The starting design is a helical minibinder of 82 residues, and its target is a DUF5776 domain-containing protein from Limosilactobacillus coleohominis. Every structure and outcome here is a computed prediction, with no assay behind it.

Target sequence: MGNEKVTITKSQRIYSAAGKNLPINLYQPVGTSGKDNVFIYKTTPNQGKTIHTQANERTYSQTKISTTNTAYLTTTETRWRYQNGFYKFLFIGTGMQNKLIHRTNTLYYPKGYVRLTVKQANQLKKRMNNSNQTTSALKQQMTTYVQQKVAAANTRDPPENKANQSTSAA

Starting binder: MSVIDEAFNAFLKFREEVKKNPGKIPEIMKKVYRRYRRRMSRSLRRRWEDIIRDFEENGGSVSDAIFTMFILLVDFAAEELA

The two are predicted to dock like this:
């Protein structure tokens, strides 16, 4: 069948969707399994549309710790590609050229990023800006996040062989 | 007083100051940074500096500054305790 699987990997700098340079990994659980997450980010540091990873069966998205001070996204896609004009001609009308087989998104966040759902981030912003909120509730939230980050820093993780470690944080 | 108490008290003071002087957000952030920078790792110092520079160059709302400082002080306290 004059076709082949072609795998392409691309990387790009990303920014927190919760605010420029904020150390927040924003995500949204999807479905009922508890295993699927959509990660939300920006590709520009300032104003711009938020972007999210794809929520489909051909896409796997995960997070890892960045070894740099920057957040970035590495996307690996494998697609069908028909190599010669005859087979390409036959399959253009079927939508088989460049059809996605699998996509892996890996979002790398510097150590110390706080993982929040969209709901958690909005609730936190609301509480911080409401002068009528009790200081004890805000202090408890700070304590909880500090304890979570200390626990994550103290884990005895082996080398990066646990691809989903970051999804259990927060 | 615990480091979490210290960080939280610094947050409350920061919030009050930026509400009073919204035009001076980067200056107020620098004041907090200078108080704590000697207790930070190089990596944490760079993160604080990058964020403060962003507010200097591009501005930001009082709400964004308050949220940002809360998270930065969480980072500070967590690094102290780790």
């Amino acid at each position: 069948m004059g076709n082949e699987k072609v795998t392409i990997t691309k990387s790009q700098r990303i920014y927190s969707a919760a605010g420029k340079n904020l150390p927040i990994n924003l995500y949204q659980p999807v479905g009922t399994s508890g295993k699927d997450n959509v990660f939300i980010y920006k590709t520009t540091p300032n104003q711009g549309k938020t972007i999210h990873t794809q929520a489909n069966e051909r896409t796997y998205s995960q997070t890892k710790i960045s070894t740099t001070n920057t957040a970035y996204l590495t996307t690996t896609e494998t697609r069908w590609r028909y190599q010669n004009g005859f087979y390409k001609f036959l399959f253009i009308g079927t939508g088989m050229q460049n059809k996605l087989i699998h996509r892996t998104n890996t979002l790398y966040y510097p150590k110390g990023y706080v993982r929040l759902t969209v709901k958690q981030a909005n609730q936190l912003k609301k509480r911080m800006n409401n002068s009528n909120q009790t200081t004890s509730a805000l202090k408890q939230q700070m304590t909880t996040y500090v304890q979570q980050k200390v626990a994550a820093a103290n884990t005895r993780d082996p080398p990066e062989n646990k691809a989903n470690q970051s999804t259990s944080a927060a | 007083m615990s480091v979490i108490d210290e960080a939280f008290n610094a947050f409350l003071k920061f919030r009050e100051e930026v509400k009073k002087n919204p035009g001076k957000i980067p200056e107020i952030m620098k004041k907090v940074y200078r108080r704590y920078r000697r207790r930070m790792s190089r990596s944490l110092r760079r993160r604080w500096e990058d964020i403060i520079r962003d507010f200097e160059e591009n501005g930001g709302s009082v709400s964004d500054a308050i949220f940002t400082m809360f998270i930065l002080l969480v980072d500070f306290a967590a690094e102290e305790l780790a």

Binder helix 4 lays F67, F70, I71 and V74 across a largely hydrophobic surface that includes target I24, M128, M142 and Y145. Helix 1 runs alongside, reaching target M128 and the helix from T135 to V146, while helix 3 meets the target loop around K20 and P23. Each round mutates the running best and is compared with it.

Q: What does R47K do in helix 3?

A: It ranks worse. The arginine rests against target P23 and Y113, while lysine reaches only P23. The charge is unchanged, so the loss may lie in arginine's broad, flat tip, which suits an aromatic neighbour.

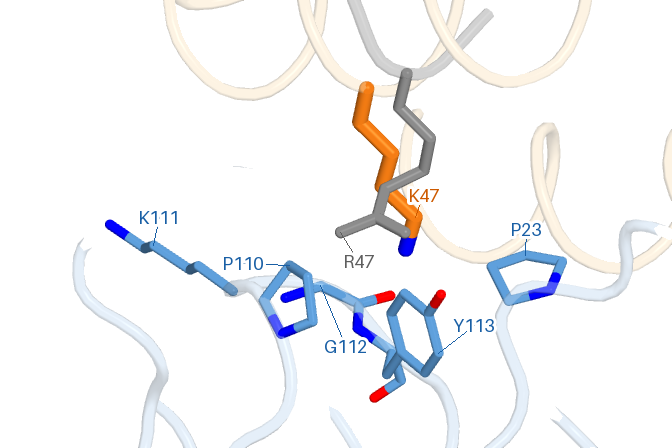
R47K near target P23 and Y113, with the old side chain gray, the new one orange and target residues blue. In every panel, a dashed line is a polar contact in that particular model; a bond that most other predictions lack is treated as absent in the text.

Q: How does F70D/I71K fare in helix 4?

A: The pair is predicted to weaken binding severely. Of F70's partners, target M128, M142 and Y145, aspartate keeps only M128. Lysine gives up I71's fit against target P23 and I24, merely grazing P23 and Y145. Charges probably suit this oily surface poorly, though their effects cannot be separated.

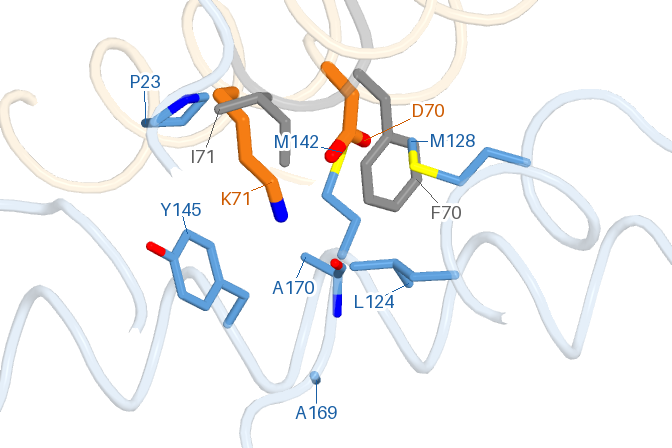
F70D/I71K with target P23, M128, M142 and Y145.

Q: What about L12F in helix 1?

A: It comes out ahead in the prediction and becomes the running best. The ring actually makes less contact with target T135 than leucine did, but binder F11 gains target M142. Any benefit may therefore be indirect, through how the helix settles.

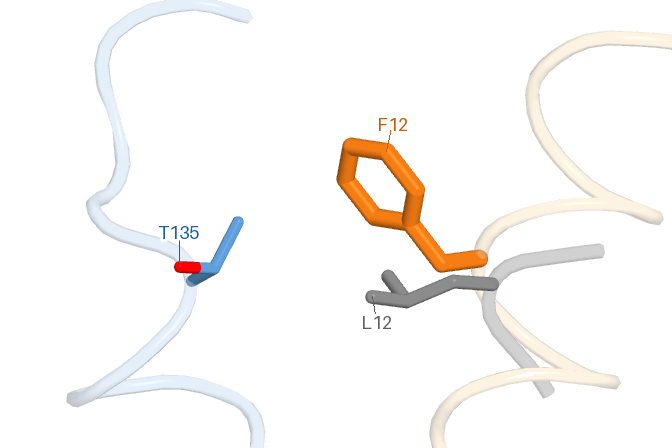
L12F beside target T135.

Q: What happens with G59D, in the loop before helix 4?

A: The design is less likely to bind, by the model. The glycine's backbone hydrogen bond to target K20 disappears, as does binder D54's salt bridge to that lysine, and aspartate finds no lasting partner. Glycine may permit a turn that other residues find awkward.

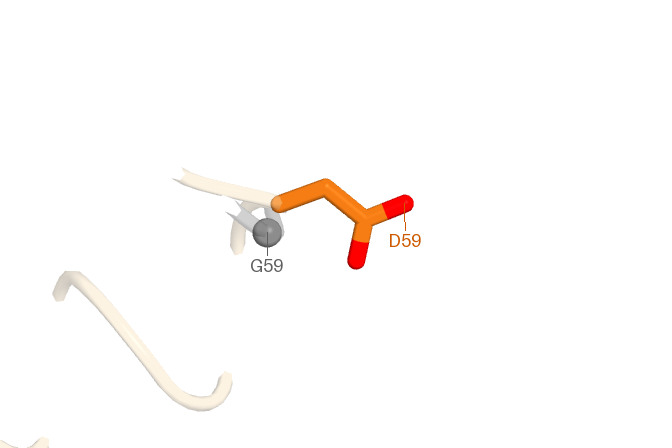
G59D, with no target residue close enough to be drawn.

Q: And F8A, back in helix 1?

A: This mutation is predicted to boost binding and joins L12F in the running best. The phenylalanine touched target T135, L138, K139 and M142, and alanine retains L138 and K139. Meanwhile binder I4 and A7 gain M142, and D5 lies against target K139. Removing the ring plausibly lets the helix sit closer.

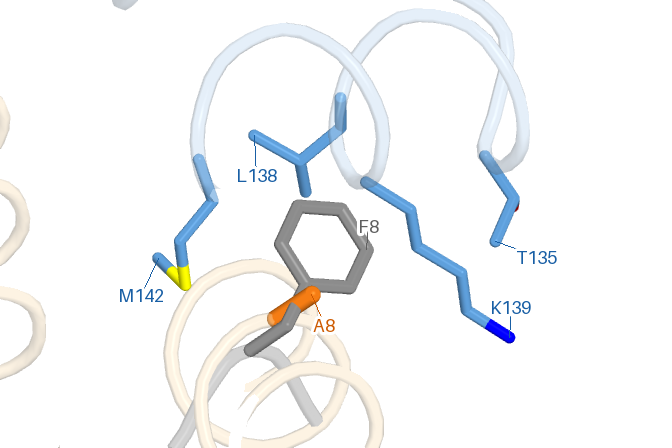
F8A with target T135, L138, K139 and M142.

Q: What comes of D50N in helix 3?

A: It ranks far worse. D50 has no persistent target contact, and asparagine only brushes target N21. Elsewhere, binder F55 and G59 lose target K20, and binder S63 loses its backbone hydrogen bond to target N129. The charge may help hold this region in shape, but the residue's own contacts do not explain so large a drop.

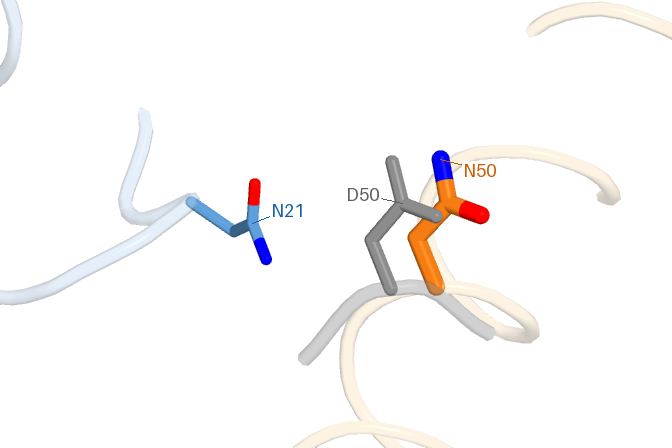
D50N near target N21.

Q: How does helix 1 take I4V/A7L?

A: The pair comes out behind in the prediction. Valine keeps isoleucine's contacts with target M142, T143 and V146, but leucine touches M142 less than alanine did, and the bond from binder S63 to target N129 goes. Leucine may be too bulky here, although neither mutation is tried alone.

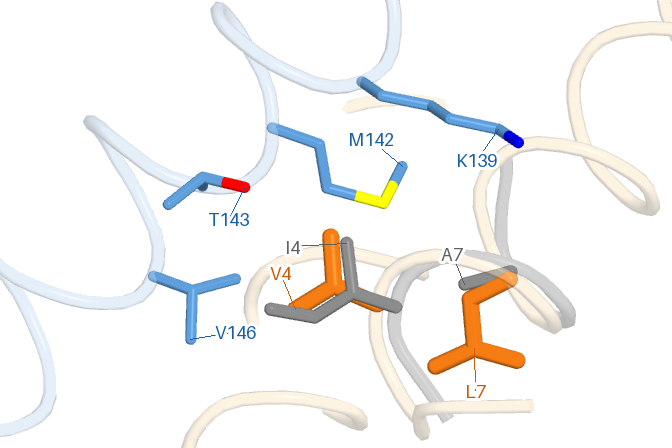
I4V/A7L with target K139, M142, T143 and V146.

Q: Where does F12Y/F70P land?

A: Far behind the running best in the prediction. Tyrosine keeps F12's contact with target L138 and adds hydrogen bonds to the target backbone from Q133 to T135. Proline, however, keeps only target M128, shedding L124, L138, M142 and Y145. Losing the ring and putting a helix breaker into helix 4 probably outweighs any polar gain.

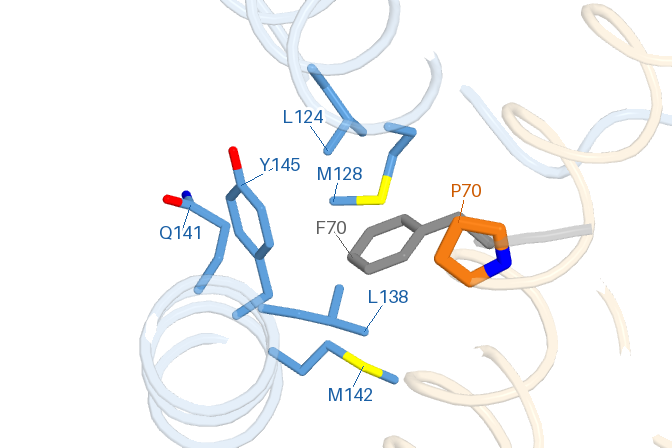
F70P with target L124, M128, L138, M142 and Y145.

Q: What is the effect of R15K/G60Y, in helix 1 and the loop before helix 4?

A: Together they are predicted to diminish binding. Lysine preserves arginine's hydrogen bonds to target Q133 and the M128 backbone, and adds the N130 backbone. Tyrosine, like glycine, only skims target K20. Binder K19 loses its bonds to target N129 and S131, and F12 loses target L138, but this round cannot tell which mutation is responsible.

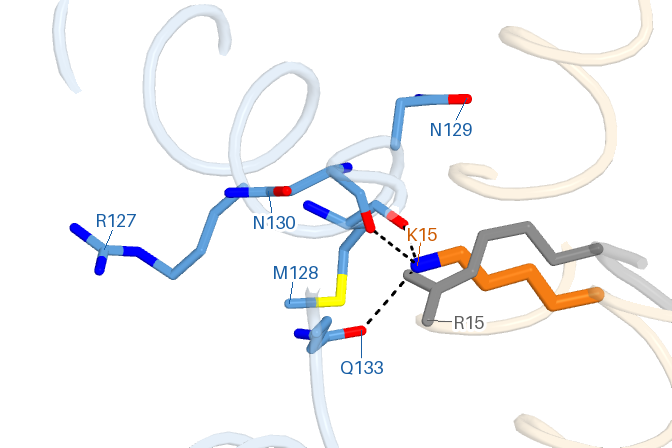
R15K with target M128, N130 and Q133.

Q: What does V62L/A77L do in helix 4?

A: The pair is predicted to strengthen binding and is carried forward with F8A and L12F. Position 62 only grazes target N129 either way, while L77 rests firmly against target V146, which alanine hardly reached. Binder A78 gains V146 too, as I4 shifts from target M142, T143 and V146 to K139. Better filling around V146 is a plausible reason, though V62L may contribute.

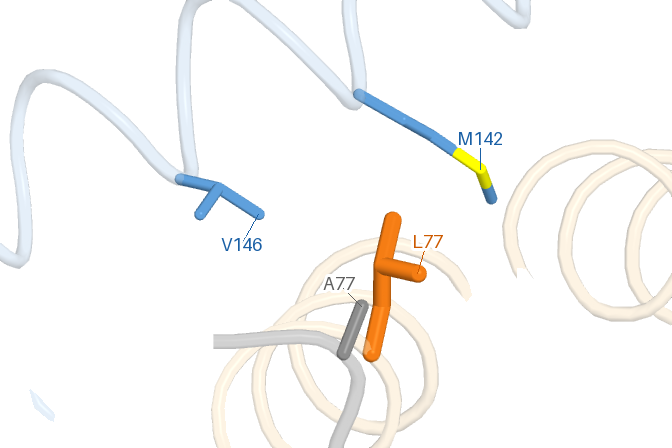
A77L with target M142 and V146.

Q: How about F55M in helix 3?

A: It ranks worse. The ring lies against target K20, whereas methionine makes no consistent target contact, and the bonds from binder D54 and G59 to K20 vanish too. A rigid ring may support the lysine's long carbon chain better than a flexible side chain can.

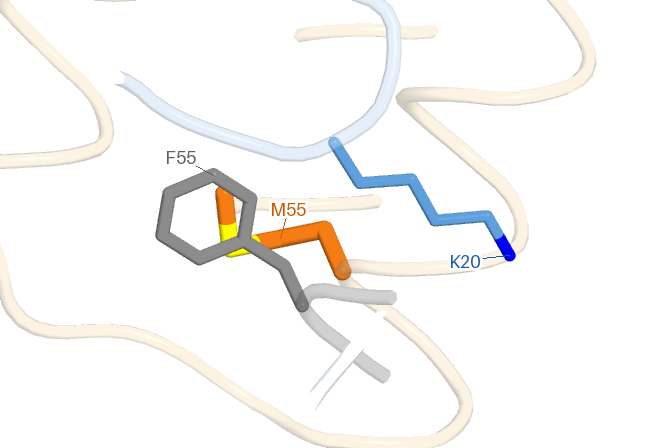
F55M near target K20.

Q: And F55Q/F70M?

A: This design is much less likely to bind, by the model. Glutamine also leaves target K20. Methionine at 70 holds target M128 and M142 but loses L124, L138, Q141 and Y145. Both mutations may cost something, and the shrunken footprint at 70 suggests that hydrophobicity alone cannot replace the ring.

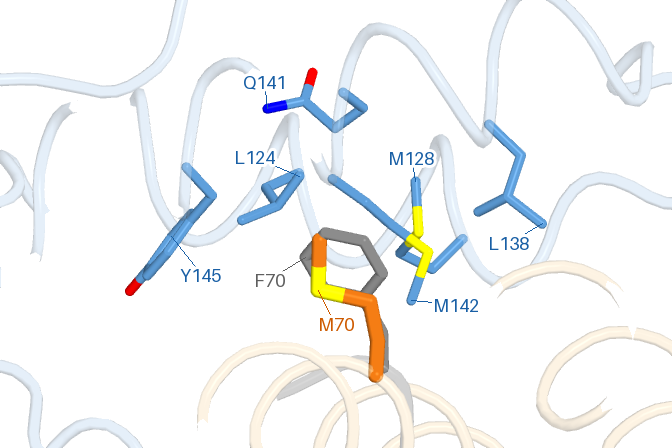
F70M with target L124, M128, L138, Q141, M142 and Y145.

Q: What follows from F11Q in helix 1?

A: Predicted binding weakens. Glutamine keeps target L138 and M142 but loses M128, and farther away binder D54, F55 and G59 lose interactions with target K20. A polar amide is probably a poorer match than phenylalanine for these methionines and leucine.

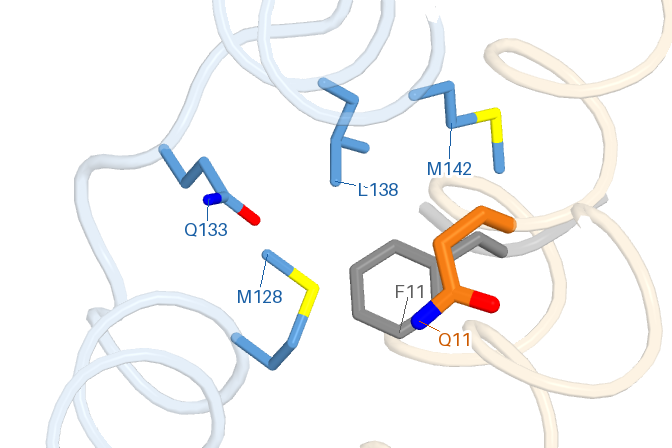
F11Q with target M128, L138 and M142.

Q: What does R15K do by itself?

A: It ranks about level, and the running best keeps arginine. Either side chain donates hydrogen bonds to target Q133 and the backbone of M128 and N130. This points to G60Y as the likelier problem in the earlier pair, although the background has since changed.

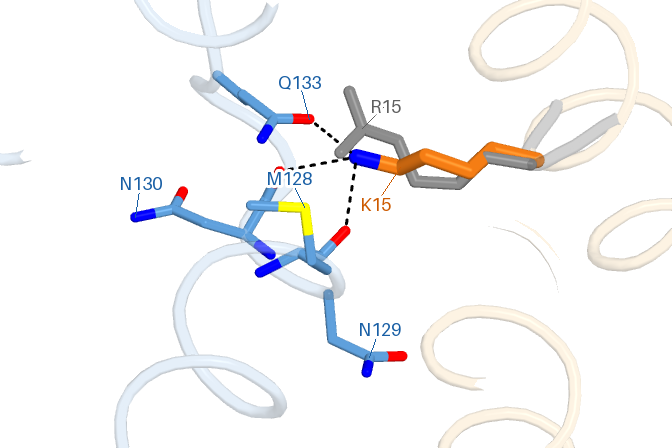
R15K alongside target M128, N129, N130 and Q133.

Q: How does D75S fare in helix 4?

A: It is predicted to diminish binding sharply. The salt bridge to target K149 gives way to a hydrogen bond with the backbone of target G112, and binder I71 loses target L22 and Y145. The charge pair likely helps position this part of the helix.

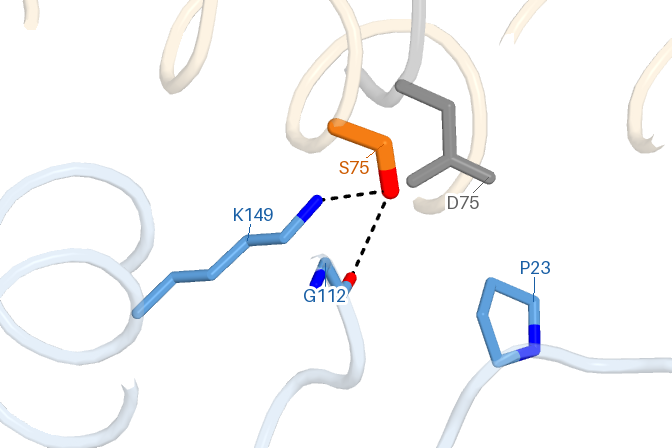
D75S with target P23, G112 and K149.

Q: What about V74H, also in helix 4?

A: It comes out far behind in the prediction. Histidine retains valine's contacts with target M142, Y145 and V146 and even adds a hydrogen bond to the M142 backbone. Yet binder A7 loses M142, I4 loses target K139 and F70 loses target L138. A larger, polar ring in this hydrophobic spot may push its neighbours out of place.

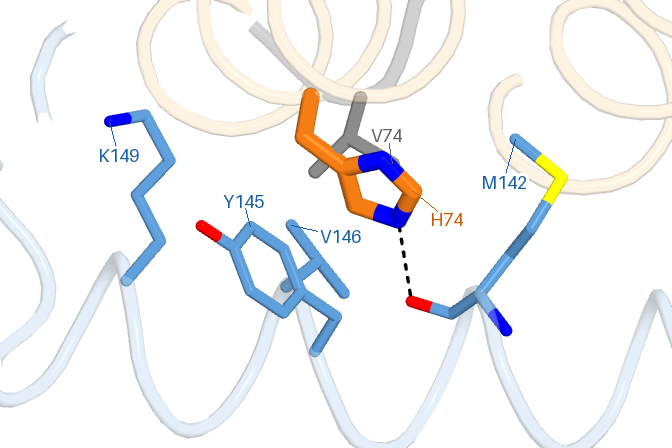
V74H with target M142, Y145, V146 and K149.

The best design overall is F8A/L12F/V62L/A77L. It ranks far better than the start, and its interface is predicted with confidence.

Final binder: MSVIDEAANAFFKFREEVKKNPGKIPEIMKKVYRRYRRRMSRSLRRRWEDIIRDFEENGGSLSDAIFTMFILLVDFLAEELA

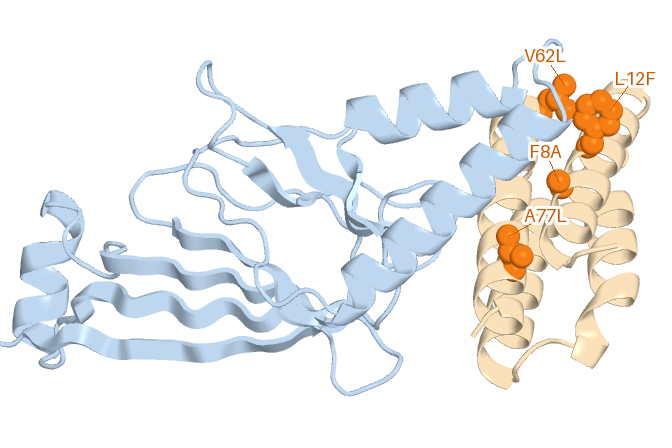
The final complex, with the target pale blue, the binder pale orange and side chains that differ from the start as orange spheres.

The predictions favor a hydrophobic centre on helix 4. F70 spans target M128, L138, M142 and Y145, and every design that replaces it falls far behind, though always alongside another mutation. Around it, binder F67 and I71 cover target L22 and I24, compact V74 fits against target M142, Y145 and V146, and L77, introduced together with L62, reaches V146. On helix 1, the model prefers alanine at 8, phenylalanine at 11 and 12, and possibly a small residue at 7. Either arginine or lysine serves at 15.

At the edges, the predictions favor binder D75 opposite target K149, R47 by target P23, and D54, F55 and G59 gathered around target K20, with D50 kept despite its lack of direct contact. They argue against charged or polar side chains in the hydrophobic centre, proline in helix 4 and replacing the loop glycines. An extra hydrogen bond is not predicted to rescue a design that loses its hydrophobic fit or the salt bridge to target K149.